Designing a nanobody against a DUF3617 family protein

A tyrosine on a loop of our target, a DUF3617 family protein from the Telluria group, was the landmark of the site. With it came a second loop, a set of strands bearing both charged and hydrophobic side chains, and the end of the chain. The structures and outcomes that follow all came from computation, and none was measured.

The target sequence was: MHKLLIFVAGALAFSPPTRADEREWDQLRARYLIHSGSATYPGAPTKMDRALTVVIDGKAAKKIFDLIGPNSSPQCSPDKRDKERRKNGVECIFTAQLDGPKDFHYRCWIGINLRTGDADARIAC

The binder, a nanobody, started as: QLQLVESGGGLVQAGGSMRLSCAASRNIGGYPVGWHRQAPGKQRELVAKIGRVSTDYADSVKGRFTISRDNTKNTVYLQMNSLKVEDTAVYYCAAADIKTLETYWGQGTQVTVSS

Predicted starting complex, target first:
């Protein structure tokens, strides 16, 4: 009789519950722009044309990218390995080839029309 | 990095036509490319845009201007027809890389429309 079986079974039965299903606020690294026109060619906001665009990179962008699938038709990059995902006020990209140390594989934009409150991703591709 | 060179500007009579070229130093087929203009005393404005699958135009040039792309030559064109004196400006091409948040600008080419 192996004493190992009794010991292993007892230890596993009393393991504390995991915290995997608790939701906590994460820190967010982002930049924003309040503008008219597209976020690619932005102008000063006006009474009739004013929007917020938030740029999100890194881990948070990857989480958003994974959740807004499937992949959209590519519009913004010549690299066939790159991926794009669009859903109303959200646009995300995956970049296969990074060009510098401050670049990220994942980037997302969230856009809101500040006149109407509508979702409005204004990335001009 | 990416260099853009505009050409084809000059003096033209009102009602005339002119074609601008934007030559890229490498493949830009998939980059959004815009033609912009800046008239004296005015802010620079987007005139025409070509993405991978779509084009768009400022209202002031719709039906008169056509943007096109030749990927075999890494070149974007702006065909300008029925030119008006108010089309007089420096014209710039710009390619936007939304992955890096960089916009690459050419040096500009002058278009002057005389009455």
């Amino acid at each position: 009789m192996h004493k190992l079986l009794i010991f292993v079974a007892g230890a596993l039965a009393f393991s504390p519950p995991t915290r995997a299903d608790e939701r906590e606020w994460d820190q967010l690294r982002a930049r924003y722009l309040i503008h008219s026109g597209s976020a690619t060619y932005p102008g000063a906001p006006t009474k009739m044309d004013r929007a917020l665009t938030v740029v999100i990179d890194g881990k948070a962008a990857k989480k958003i990218f994974d959740l807004i699938g499937p992949n959209s038709s590519p519009q913004c990059s010549p690299d066939k390995r790159d991926k794009e995902r669009r859903k109303n006020g959200v646009e995300c990209i995956f970049t296969a080839q990074l060009d510098g140390p401050k670049d990220f594989h994942y980037r997302c934009w969230i856009g809101i029309n500040l006149r109407t409150g509508d979702a409005d991703a204004r990335i001009a591709c | 990095q990416l260099q853009l060179v505009e050409s084809g500007g000059g003096l033209v009579q009102a009602g005339g036509s002119m074609r601008l070229s934007c030559a890229a130093s490498r493949n830009i087929g998939g980059y959004p490319v815009g033609w912009h203009r800046q008239a004296p005393g005015k802010q620079r404005e987007l005139v025409a845009k070509i993405g991978r699958v779509s084009t768009d135009y400022a209202d002031s040039v719709k039906g008169r201007f056509t943007i096109s792309r030749d990927n075999t030559k890494n070149t974007v064109y702006l065909q300008m027809n029925s030119l008006k004196v108010e089309d007089t400006a420096v014209y710039y091409c710009a390619a936007a890389d939304i992955k890096t948040l960089e916009t690459y600008w050419g040096q500009g080419t002058q278009v002057t429309v005389s009455s």

Residues were numbered sequentially along each chain, without an antibody scheme. At the start, the target's tyrosine, Y41, lay against binder H36 in the framework and A94 and A96 in CDR3. Binder P32 in CDR1 met the target's terminal C125, while binder R52 in CDR2 reached the target loop around Q75. Binder I98, K99 and L101 in CDR3 covered the strands. Each mutant was made from, and compared with, the best design so far, which I will call the parent sequence.

With P32M, A94V and I98K, the predicted affinity of the binder for the target fell. The old side chains had touched target C125, Y41 and a hydrophobic patch around I123, respectively. The mutant could not be placed reliably, so no single substitution could be blamed, and the parent sequence stood.

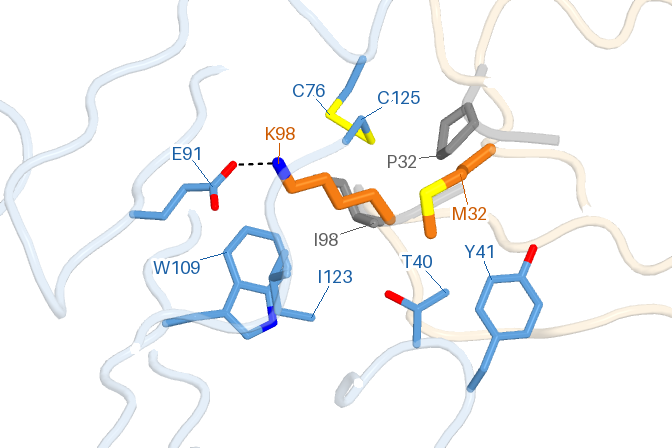
I98K and P32M are shown near target Y41, E91 and C125, with old side chains gray, new ones orange and target residues blue. These views use one predicted model apiece and draw its polar contacts as dashes; the text goes by what most predictions agree on, which may be fewer bonds.

In the G30S mutant, predicted recognition of the target was about equal to that of the parent sequence. This CDR1 glycine had skimmed the target loop from Q75 to P78. Serine rested on P78, but binder K99 lost its salt bridge to target D82, perhaps an even trade. Glycine stayed.

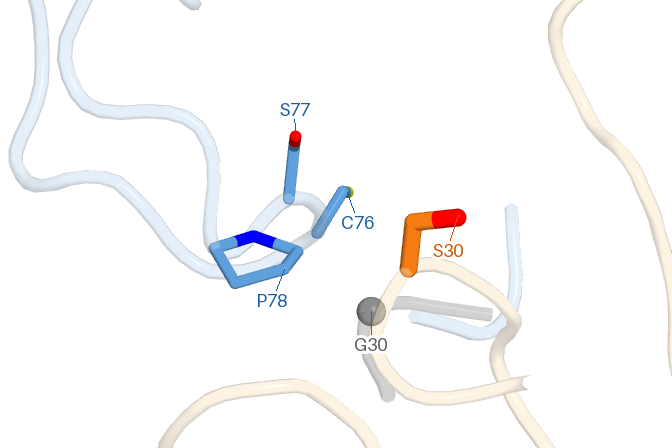
G30S is shown beside target C76, S77 and P78, with the old binder laid onto the new pose.

Under P32M alone, interaction with the target was predicted to be favoured. Proline had reached only target C125, whereas methionine also reached Y41 and A124, and binder H36 gained a hydrogen bond to Y41. The long, flexible side chain probably tied the tyrosine loop to the target's tail. This became the parent sequence.

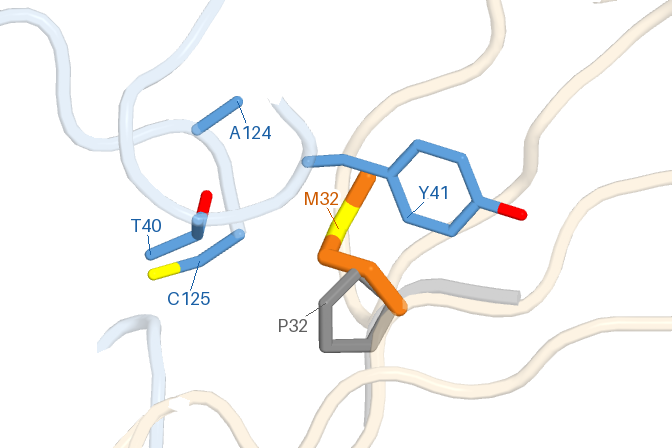
P32M is shown with target Y41, A124 and C125, the old binder overlaid on the new pose.

With G51S in CDR2, A94V and I98K, computed affinity fell steeply. Binder G51 had grazed target C125, the backbone of binder A94 had bonded to target Y41, and binder I98 had lain against target T40, C76 and C125. No dependable pose emerged, and the mutant was dropped. It shared A94V and I98K with the first mutant, leaving both under suspicion.

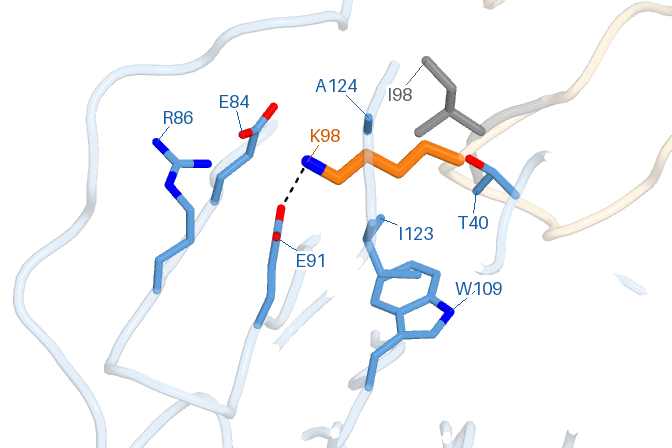
I98K is shown among target E84, R86, E91 and W109.

In the mutant combining G29A and V33M in CDR1 with I98K, modelled recognition was greatly improved over the parent sequence. Binder positions 29 and 33 made only glancing contact before and after. The lysine, however, lay along target C76, W109 and I123 and formed salt bridges with target E84 and E91. Its hydrocarbon stem and charged tip seemed well matched to a greasy patch bordered by acids. All three substitutions were carried forward, their separate shares unresolved.

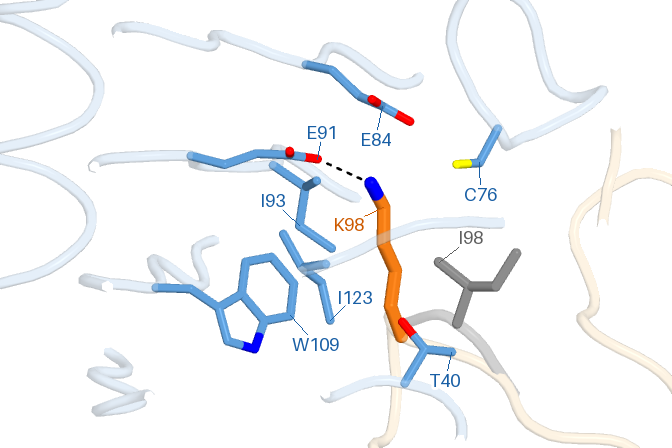
I98K is shown with target C76, E84, E91, W109 and I123.

Under K98Y, interaction was predicted to be strongly disfavoured. Tyrosine still found hydrophobic partners in target C76, I93 and I123, but the salt bridges were gone. Apparently a ring could not make up for the charge, and lysine was kept.

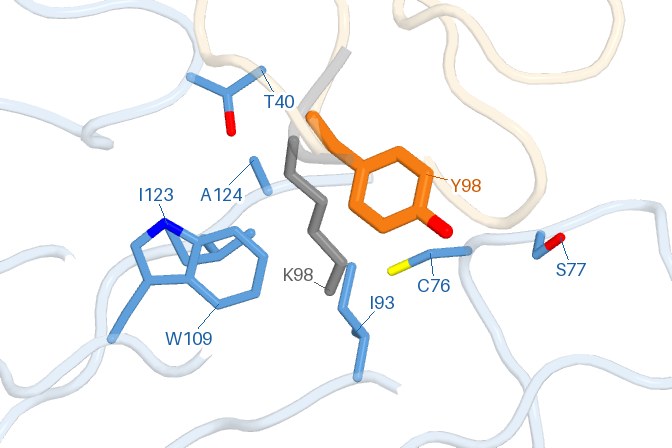
K98Y is shown with target C76, I93 and I123.

With G34Y in CDR1, expected affinity fell sharply. The new ring pressed on target Y41, which glycine had hardly reached, while binder M32 lost its hold on target T40 and Y41. The added bulk may have displaced a more useful contact, and it was not retained.

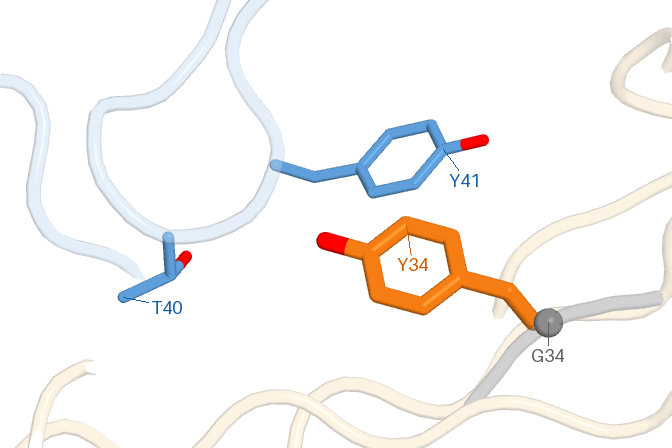
G34Y is shown next to target T40 and Y41.

In the R52S mutant, predicted recognition was much poorer than in the parent sequence. Arginine had lain against target C125, with a hydrogen bond between their backbones. Serine bonded to the backbone of target Q75 instead, suggesting that CDR2 had let go of the tail. Arginine stayed.

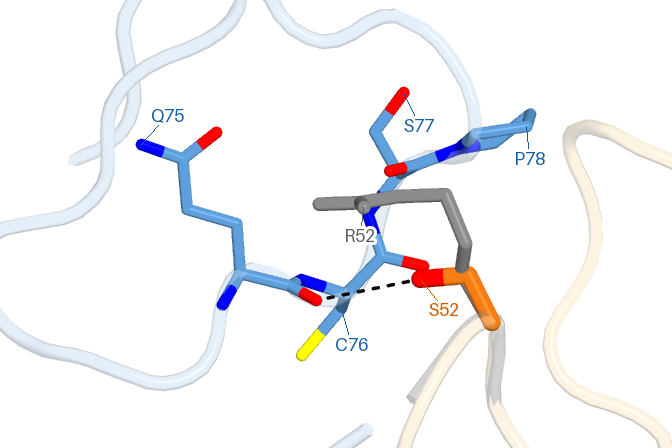
R52S is shown along target Q75 to P78, with the old binder laid onto the new pose.

Under the reversion K98I, modelled interaction was heavily disfavoured. Isoleucine returned to target T40, C76 and C125, with nothing to offer the glutamates. Because binder A29 and M33 were still present, this isolated the lysine as a major contributor to the earlier gain, and it remained in place.

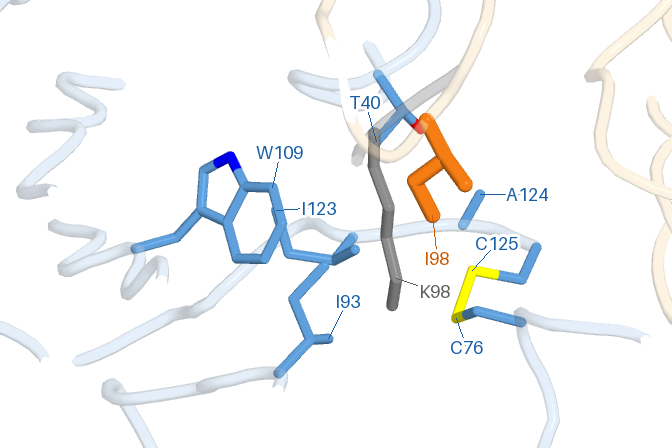
K98I is shown with target T40, C76 and C125.

With A29W, G51L and K98T, predicted affinity fell a long way, and the mutant was discarded. Small residues that had brushed target C76 and C125 became bulky, and the lysine's charge disappeared. Either crowding or lost charge could have mattered, but the pose was too uncertain to tell.

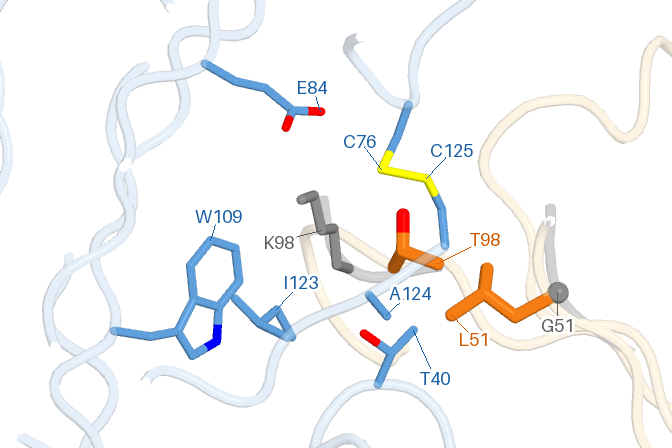
K98T and G51L are shown near target E84, W109 and C125, with the mutant laid onto the earlier design's pose.

In the G30A, M32W and G34D mutant, computed recognition was far poorer than in the parent sequence, which was retained. The glycines had sat lightly against the target, on either side of a methionine spanning target Y41 and C125. Larger residues may not have fitted, though there was no trustworthy pose to confirm it.

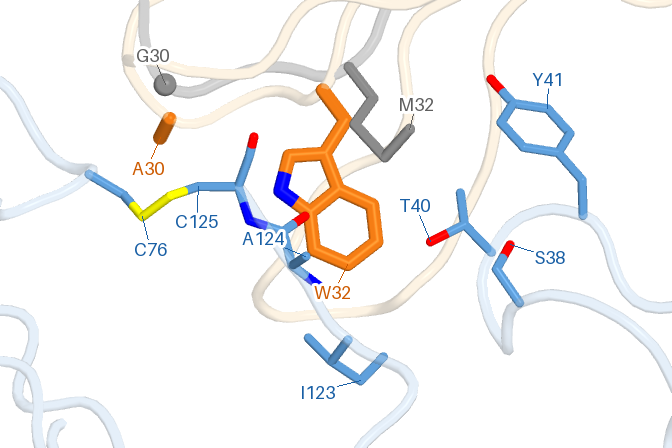
M32W and G30A are shown with target Y41, C76 and C125.

Under A29V and M32P, interaction was expected to be disfavoured. Valine gained target P78, but proline lacked methionine's contact with target A124, and binder K98 lost its bridge to target E84. The earlier result for P32M pointed to proline as the likelier cause. Neither substitution was kept.

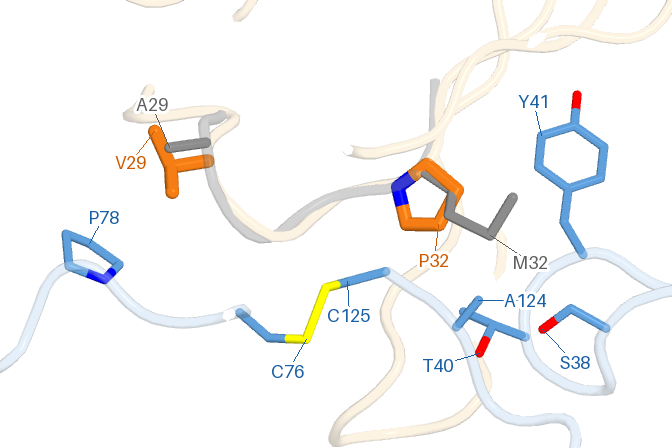
M32P and A29V are shown with target Y41, P78, A124 and C125.

With R26H in CDR1, K49M in CDR2 and L101W, modelled affinity fell markedly. Binder R26 had paired with target D99, binder K49 had bonded to the backbone of target Y41, and binder L101 had rested on target V55 and W109. Without a credible pose the cause remained open, and the mutant was set aside.

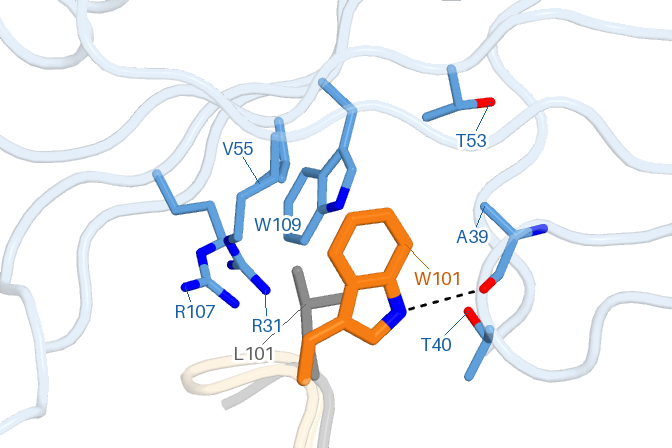
L101W is shown with target V55, R107 and W109.

In the K99N mutant, predicted recognition was far poorer than in the parent sequence. This lysine had paired with target D82, lain across target I93 and T95, and bonded through its backbone to target R107. Asparagine gave no reliable pose, plausibly because it lacked both the reach and the charge. Lysine stayed.

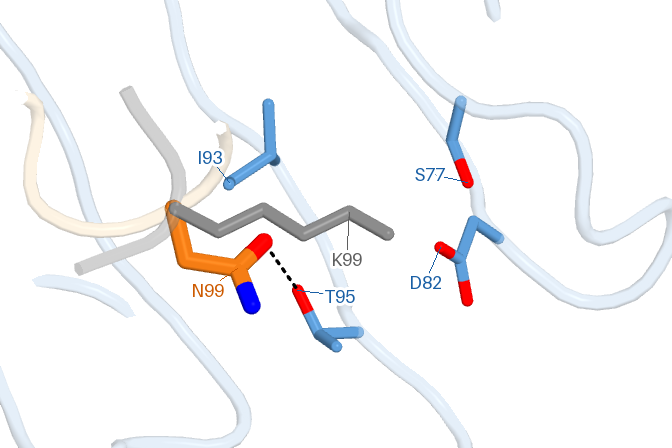
K99N is shown with target D82, I93 and T95.

Under M32P, K98Y and the CDR3 substitution E102L, computed interaction was disfavoured, and none was adopted. Proline missed target Y41 and A124, tyrosine made no salt bridges, and leucine found no steady partner where glutamate had grazed target K102. The contacts did not explain why the loss was milder than with K98Y alone.

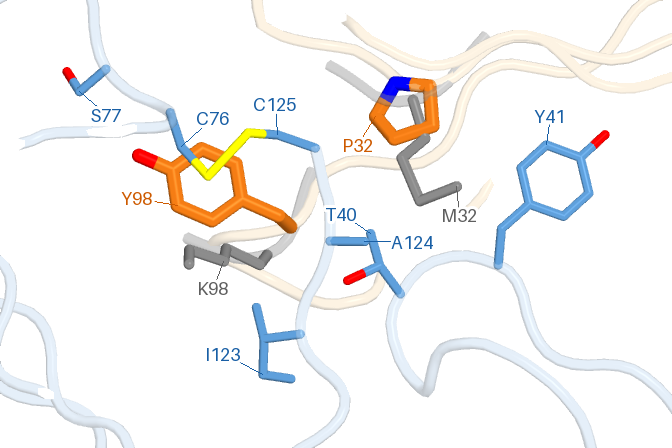
K98Y and M32P are shown with target T40, C76, I123 and C125.

With R26V and E102G, predicted affinity stayed about where it was. Neither new residue kept steady contact with the target, so the salt bridge from binder R26 to target D99 appeared dispensable. The parent sequence was unchanged.

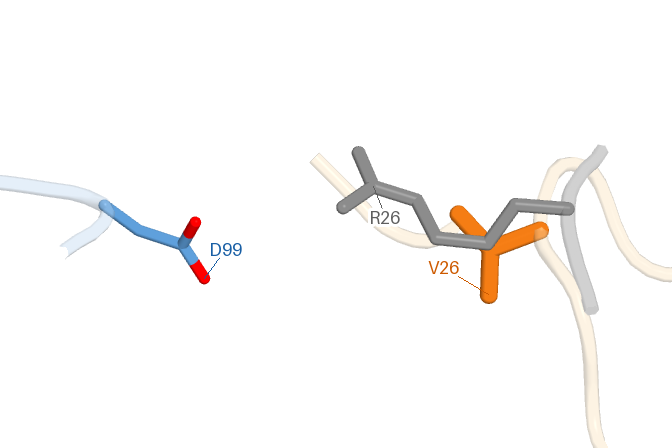
R26V is shown with target D99.

In the G51S mutant, modelled recognition was improved over the parent sequence. Glycine had brushed target C125, serine brushed A124 as well, and binder M32 gained target S38. These small changes only partly explained the result. Serine was carried forward, which left A94V as the chief suspect in the early failures, although it was never tested alone.

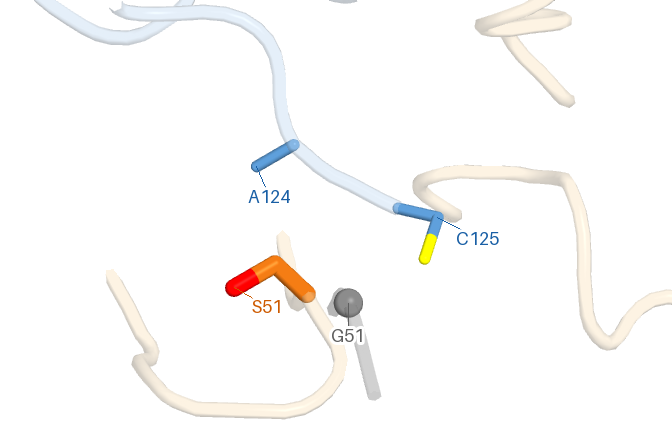
G51S is shown beside target A124 and C125.

Under M32I, interaction was predicted to be disfavoured. Isoleucine kept target T40 and C125 and made a backbone hydrogen bond to Y41, but gave up methionine's packing against S38, Y41 and A124. The binder shifted, and its H36 and K49 lost their hydrogen bonds to target Y41. Like proline, isoleucine probably lacked the necessary reach, and methionine stayed.

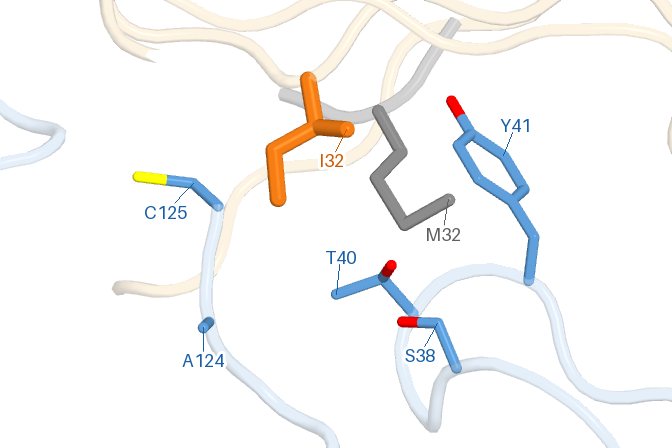
M32I is shown with target S38, T40, Y41, A124 and C125.

With R26H and A29I, predicted affinity rose, and both were kept. Histidine made no lasting contact where arginine had by then only grazed target D99. Isoleucine settled on target S77 and P78, whereas alanine had merely skimmed target C76 and C125. Binder R52 gained a hydrogen bond to target Q75, while binder K98 lost its bridge to target E84 and came near the like charge of target R86. The new loop contacts may have outweighed those costs, but neither substitution was isolated.

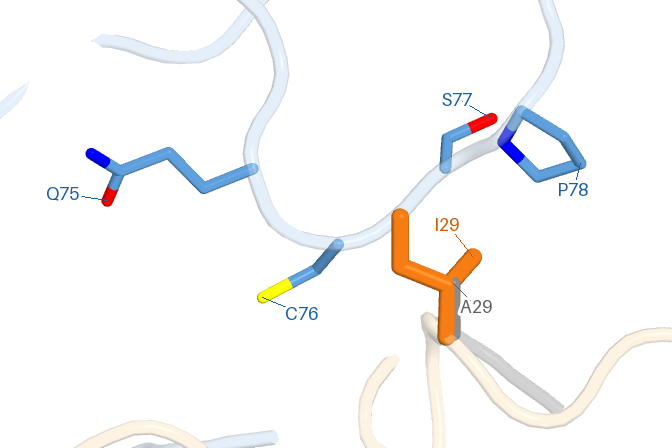
A29I is shown along target Q75, C76, S77 and P78.

That mutant was the best design overall, differing from the start by R26H, G29I, P32M, V33M, G51S and I98K. It was predicted to bind far better than the starting nanobody, with a confidently modelled interface.

Its sequence was: QLQLVESGGGLVQAGGSMRLSCAASHNIIGYMMGWHRQAPGKQRELVAKISRVSTDYADSVKGRFTISRDNTKNTVYLQMNSLKVEDTAVYYCAAADKKTLETYWGQGTQVTVSS

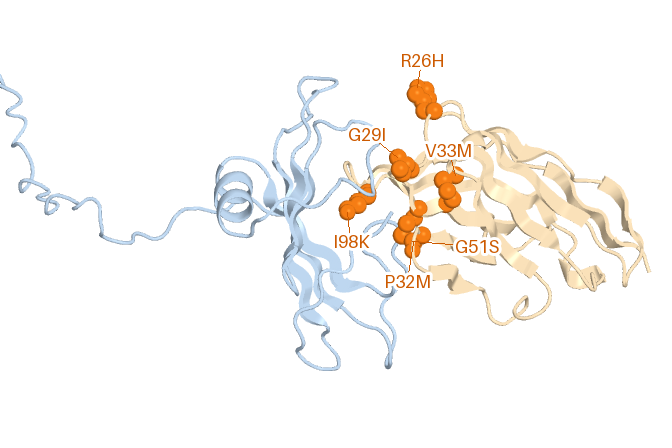
The whole final complex is shown with the target pale blue, the binder pale orange and the side chains that differ from the start as orange spheres.

So what did this target want from a binder? The predictions favoured lysines at binder positions 98 and 99, long and positive, lying across the target's strands, with the former paired to target E91. They favoured a flexible methionine at binder position 32, spanning the target's Y41 loop and its tail, and arginine at binder position 52, by target Q75 and C125. In the binder, serine at 51 helped, isoleucine at 29 probably did, and H36, K49, A94 and A96 surrounded the target's tyrosine, while positions 26 and 102 seemed tolerant. The things to avoid, on these predictions, were neutral replacements for either CDR3 lysine, shorter side chains at 32 or 52, a bulky ring at 34 and, less certainly, valine at 94.